# Substitutions in a minibinder directed at dynein light chain

Target, dynein light chain from Pentapetalae: MDGMASRRYKEDEAGSKQHYPTVQISQQEATVKTQDRSPTEEFRIKLAAIALSLNVRLRSSDMPVDMQERALRCARSFLDKSPSSAAPKPRPNLTLLARALKKEFDSAYGVAWHCVVGKSFGSFVTHSPGGFIYFSIDSLFILLFKTEVQLVTELEPSSPSVDSL

Starting minibinder, 84 residues: GLEEVVQEVIRLFKELFPNTKVTRSEREYPDKIVVRFDFYDPKTGDLITVLITLYRDPDGRPVVEITAKKNGDVMFQFSFYLHN

Co-folded model of the target and the binder:
Amino acid sequence: MDGMASRRYKEDEAGSKQHYPTVQISQQEATVKTQDRSPTEEFRIKLAAIALSLNVRLRSSDMPVDMQERALRCARSFLDKSPSSAAPKPRPNLTLLARALKKEFDSAYGVAWHCVVGKSFGSFVTHSPGGFIYFSIDSLFILLFKTEVQLVTELEPSSPSVDSL
Amino acid sequence: GLEEVVQEVIRLFKELFPNTKVTRSEREYPDKIVVRFDFYDPKTGDLITVLITLYRDPDGRPVVEITAKKNGDVMFQFSFYLHN
């Protein structure tokens, strides 16, 4: 059943896309797929090689390659350094990992980033264009995405220019 | 075309995994073509597999799907439209 292994791979991919908590619905997904350019393709192939070298599974993304690499490396570094915290726990510090990724991205790329880390969760998010990555590492699923910040302090809603980044 | 994508995969993966033994195979199915690369690291025993699949979407447009595996686990997958 070696064709079954290839077919199982294809079935696993289709089933895995609906099996695990990755229902990320984004307008950007359709746009990215319809406007492939050769330089973008090369960068994605390189990112695949980087993910393999970090032993990370990149599940889905709408994000510049350099930002994706930063996310993968940040998470890997955190987990490799973290015997973690307090007492022998069955899992690493999920909240601390999520916070580390959020702080890294807020600092490097501006607010507002959000991060969810877990072994099993469903999710359905809307994200800013170019601000979405979903990957897994050491049996943890990591969802990192950006939303636009609207500054509402005193007056009717305004659109600060920073939300366009 | 497909062969340009295949050559780019070989180039980048050999650069990043220079100490691997590389094999290539290709299979044609009624609805797709699959080019397979295996990059085997004899020092670690790790096997990296890259599957490059050409098929047509429901609208008839050619799509290339790249799947990268490490020791059987899918680590990265994406697709893009192939320009004519």

The site comprises a target helix spanning Glu41 to Ser53, the following loop, and a strand bearing Arg57 and Leu58. The helix presents a nonpolar face (Ile45, Ala48, Ala49 and Leu52), with acidic Glu41 and Glu42 at one end. The binder meets it mainly through its first helix and fifth strand.

All structures and outcomes come from a structure prediction model rather than from measurement, and real binding may differ. Each design is compared with the parent sequence, meaning the best design up to that point.

## 1. p.Lys70Ser

Binder Lys70, in the fourth strand, grazes target Leu52 and Asn55. With serine here, the design is predicted to bind more weakly, and the parent sequence stays. The model cannot place this binder reliably; serine may be too short to reach the target loop.

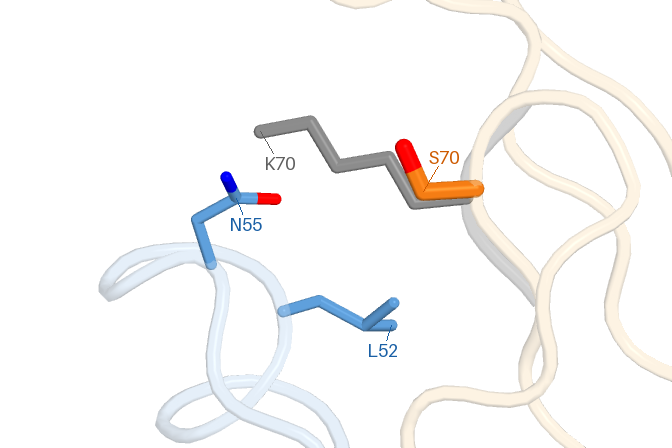
The p.Lys70Ser variant is overlaid on the parent pose, with the old side chain gray, the new one orange, and target Leu52 and Asn55 blue. Only one of the repeated predictions is pictured each time, with dashes for its possible hydrogen bonds; a bond that most other predictions lack is treated as absent in the text.

## 2. p.His83Ser

His83, in the binder's terminal loop, only brushes target Asp36. The change is predicted to be harmless, though it is not retained. Serine makes similarly marginal contact with target Arg37, suggesting that this position contributes little.

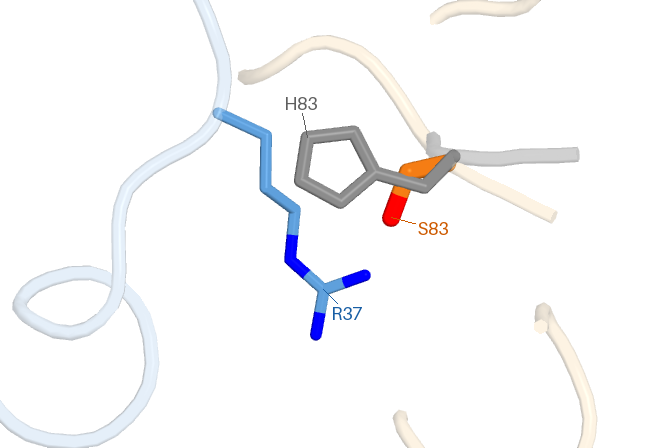
The p.His83Ser change appears beside target Arg37, with the parent overlaid on the new pose.

## 3. p.Thr67Tyr

Thr67, in the binder's fourth strand, has no consistent target contact. By the model, the tyrosine design is less likely to bind, and it is set aside. No dependable complex emerges, so contacts do not explain the loss, although the bulky ring may be hard to accommodate.

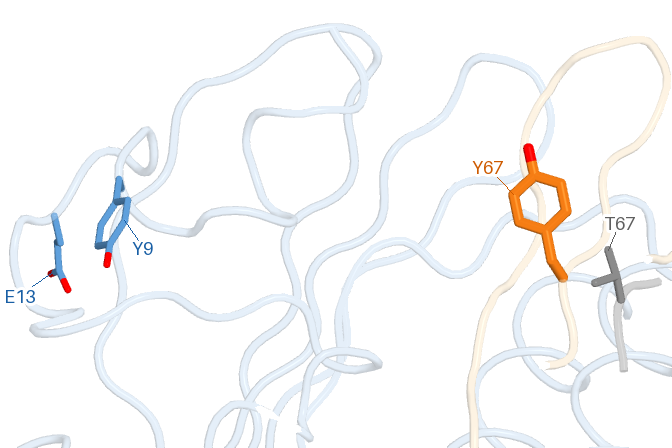
The p.Thr67Tyr change is shown with target Tyr9 and Glu13.

## 4. p.Ile66Lys

On the same strand, binder Ile66 rests against target Ile45. Lysine is predicted to be very harmful and is rejected. The binder's placement becomes uncertain, plausibly because burying a charge among nonpolar side chains disrupts the interface or the fold.

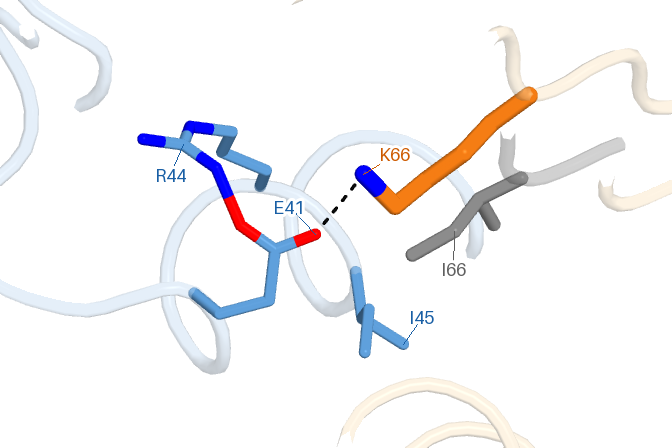
Target Glu41, Arg44 and Ile45 accompany the p.Ile66Lys change.

## 5. p.Thr67Met

Methionine replaces binder Thr67, which lacks a stable partner on the target. Predicted binding is essentially unchanged, and the parent sequence stands. Methionine also finds no partner, while the binder shifts and its Phe13 loses contact with target Ala48. A flexible chain may fit here where tyrosine's rigid ring does not.

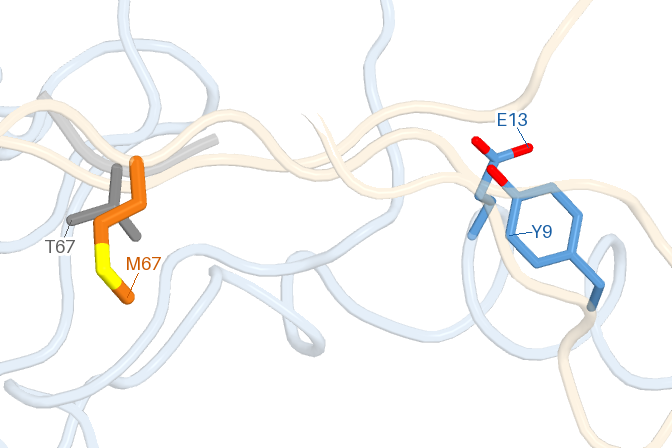
The p.Thr67Met change is drawn with target Tyr9 and Glu13.

## 6. p.Met75Arg

Met75, in the binder's fifth strand, lies against target Leu52, Asn55, Val56 and Arg57, and their strands pair through a backbone hydrogen bond to target Leu58. The model makes the arginine design less likely to bind, so methionine stays. No clear binding arrangement results; a positive charge probably suits neither the nonpolar contacts nor nearby Arg57.

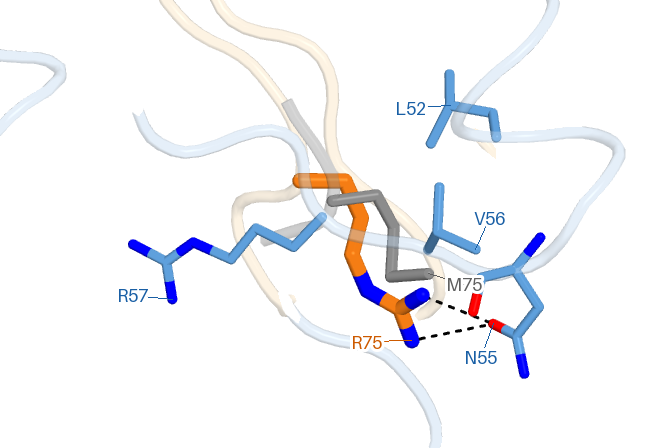
The p.Met75Arg change appears with target Leu52, Asn55, Val56 and Arg57.

## 7. p.Val74Tyr

Binder Val74, also in the fifth strand, hydrogen-bonds through its backbone to target Arg57. Weaker binding is predicted with tyrosine, and the change is dropped. The modelled complex is too uncertain to supply a reason, but a larger side chain could disturb the local strand geometry.

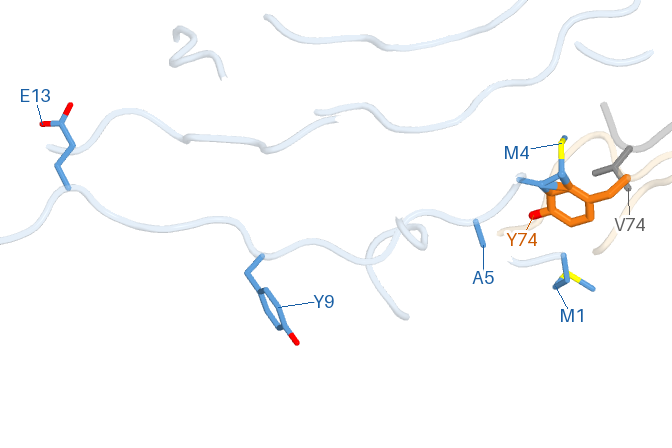
The p.Val74Tyr change is shown with target Met1, Met4, Ala5, Tyr9 and Glu13.

## 8. p.Met75Glu

Glutamate replaces binder Met75, which contacts target Leu52 and the stretch from Asn55 to Leu58. This change is predicted to be harmful and is not kept. The model again settles on no reliable placement. Since both charges fare poorly, methionine's uncharged packing is probably what matters.

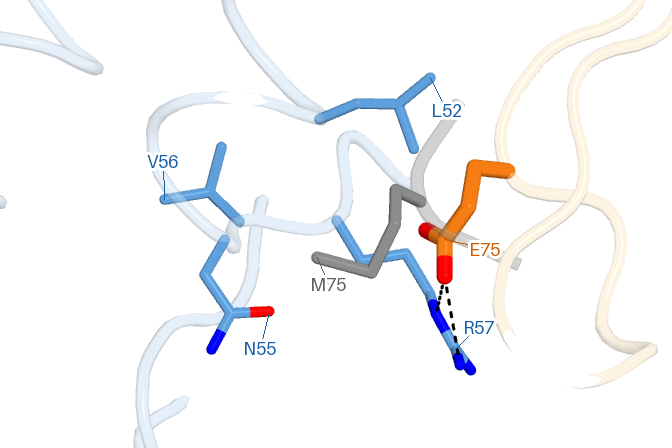
Target Leu52, Asn55, Val56 and Arg57 are drawn with the p.Met75Glu change.

## 9. p.Glu8Thr

Glu8, in the binder's first helix, touches target Glu42 and Ile45, bringing two negative charges close together. The threonine design is predicted to bind much more tightly and becomes the parent sequence. Threonine keeps both contacts, the binder shifts, and its Leu16 now reaches target Ile50. Relief of charge repulsion is the likely cause.

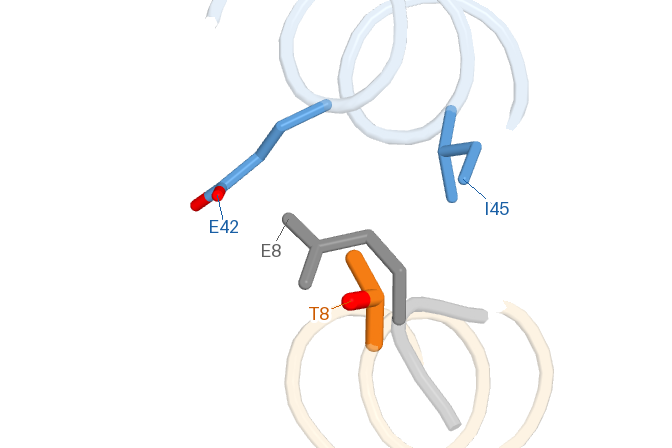
The p.Glu8Thr change appears beside target Glu42 and Ile45.

## 10. p.Phe37Val

Phe37, in the binder's second strand, makes no lasting contact with the target. Valine is predicted to be helpful and is carried forward. It does not engage the target either, but binder Phe76 gains contact with target Ala51, while binder Phe13 loses target Leu52. The benefit is presumably indirect, perhaps through repacking within the binder.

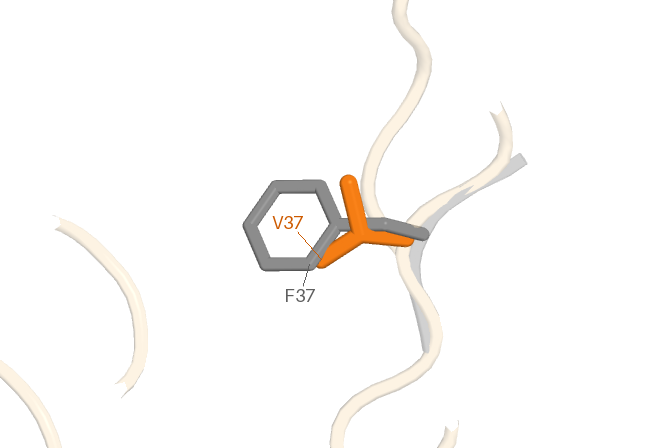
The p.Phe37Val change is shown with the parent overlaid on the new pose and no target residue near enough to draw.

## 11. p.Leu16Glu

Leu16, in the binder's first helix, sits against target Ala49 and Ile50. By the model, the glutamate design is about as likely to bind as the parent sequence, which is kept. Glutamate preserves both contacts and hydrogen-bonds to target Ser53, while binder Phe13 gains contact with target Ile45. The cost of partly burying a charge may cancel these additions.

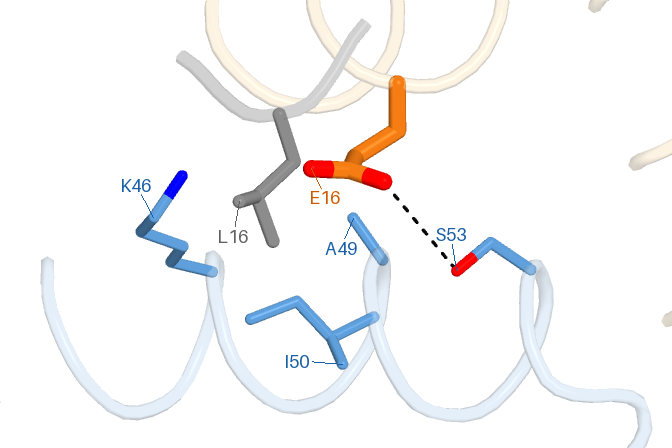
The p.Leu16Glu change is drawn with target Lys46, Ala49, Ile50 and Ser53.

## 12. p.Phe13His

In the same helix, binder Phe13 covers target Ala48 and Ala49. Histidine is predicted to weaken binding and is discarded. It touches only Ala49, the binder shifts, and binder Phe76 loses target Ala51. The smaller, more polar ring probably covers these alanines less well.

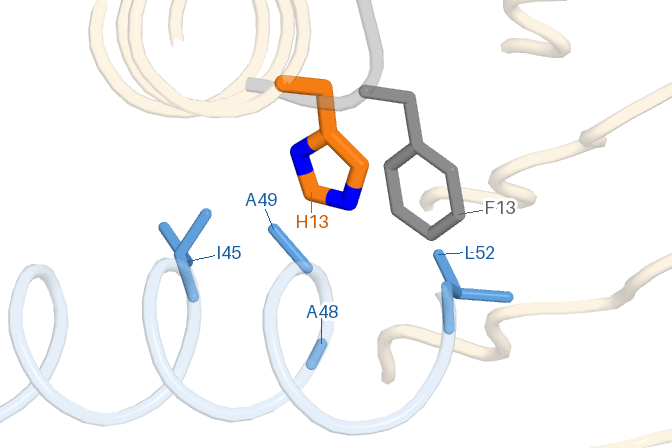
Target Ile45, Ala48, Ala49 and Leu52 accompany the p.Phe13His change.

## 13. p.Phe17Gly

Phe17, in the loop after the binder's first helix, leans on target Leu52 and Ser53. With glycine, the model finds binding less likely, so phenylalanine remains. Both contacts disappear, and binder Leu16 trades target Ile50 for Ser53. Lost packing, and perhaps a looser loop, could account for the result.

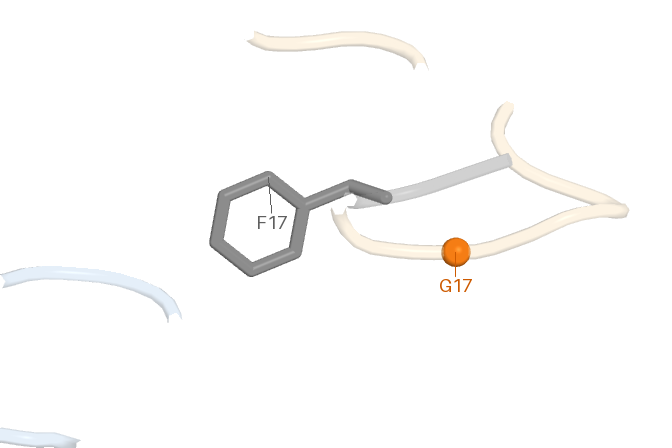
The p.Phe17Gly change appears with the parent overlaid on the new pose and no target residue within drawing range.

## 14. p.Phe76Val

Phe76, in the binder's fifth strand, contacts target Leu47, Ala48, Ala51 and Leu58. Tighter binding is predicted for the valine design, which becomes the parent sequence. Valine retains only Ala48 and Leu58, so contacts alone do not explain the gain. Its branched side chain favors strand conformations and may fit with less strain.

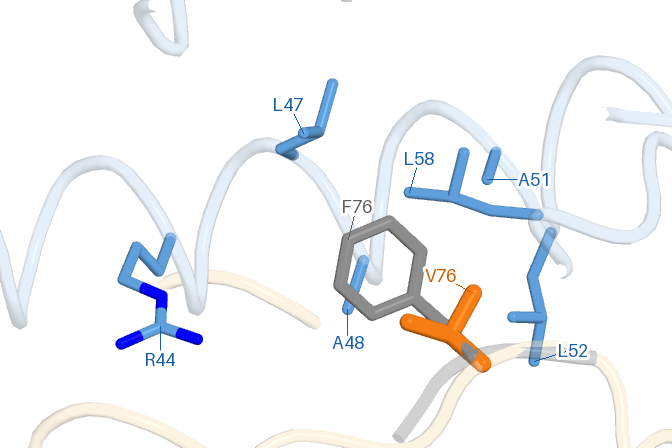
The p.Phe76Val change is shown with target Arg44, Leu47, Ala48, Ala51, Leu52 and Leu58.

## 15. p.Glu4Arg

Glu4, early in the binder's first helix, makes glancing contact with target Arg37. Arginine leaves predicted binding about the same and is not adopted. It forms a salt bridge with target Glu41, which may be too exposed to water to add much.

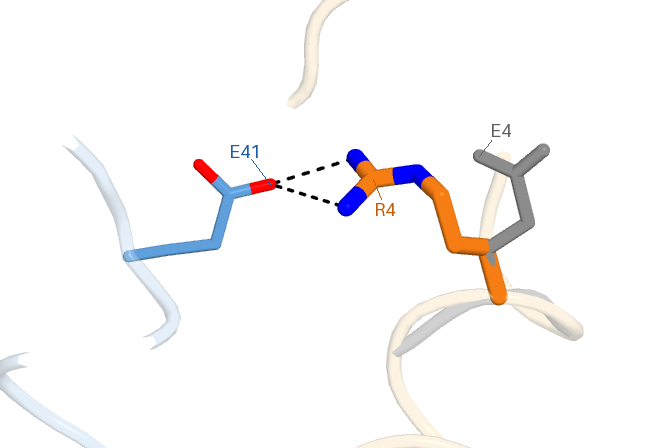
The p.Glu4Arg change appears beside target Glu41, with the parent overlaid on the new pose.

## Final design and target preferences

The best design combines p.Glu8Thr, p.Phe37Val and p.Phe76Val, and is predicted to bind much more tightly than the starting minibinder.

Final sequence: GLEEVVQTVIRLFKELFPNTKVTRSEREYPDKIVVRVDFYDPKTGDLITVLITLYRDPDGRPVVEITAKKNGDVMVQFSFYLHN

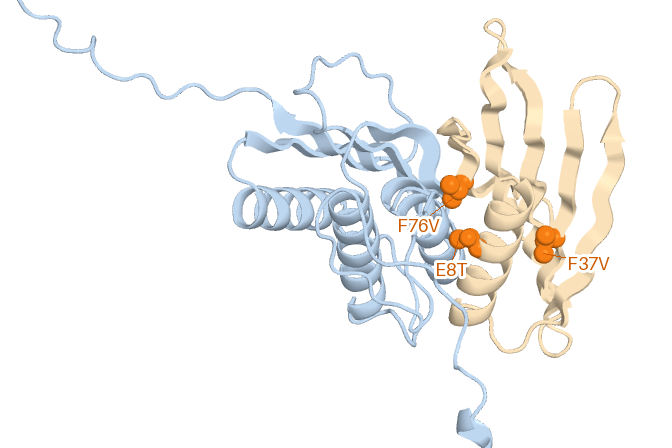
The final complex shows the target in pale blue, the binder in pale orange, and side chains that differ from the start as orange spheres.

The predictions favor nonpolar coverage of the target helix from Ile45 to Leu52, supplied by binder Val9, Leu12, Phe13, Leu16, Phe17, Ile48, Ala68 and Phe78. Among the variants tried, they prefer phenylalanine at binder positions 13 and 17, while position 16 tolerates glutamate. Beside target Glu42, neutral threonine at binder position 8 gives the largest predicted gain, and binder Arg11 forms a salt bridge with that glutamate in the final model.

Along the target's loop and strand, the predictions favor binder Val74, uncharged Met75 and compact Val76, with backbone hydrogen bonds to target Arg57 and Leu58. They also favor the long side chain of binder Lys70, which hydrogen-bonds to target Asn55, and valine at binder position 37, away from the interface.

By the model, a binder should avoid glutamate at position 8, lysine at 66, either charge at 75, and tyrosine at 67 or 74. Extra polar contacts at the rim bring no clear predicted benefit, whereas preserving nonpolar fit and removing charge repulsion appear to matter most.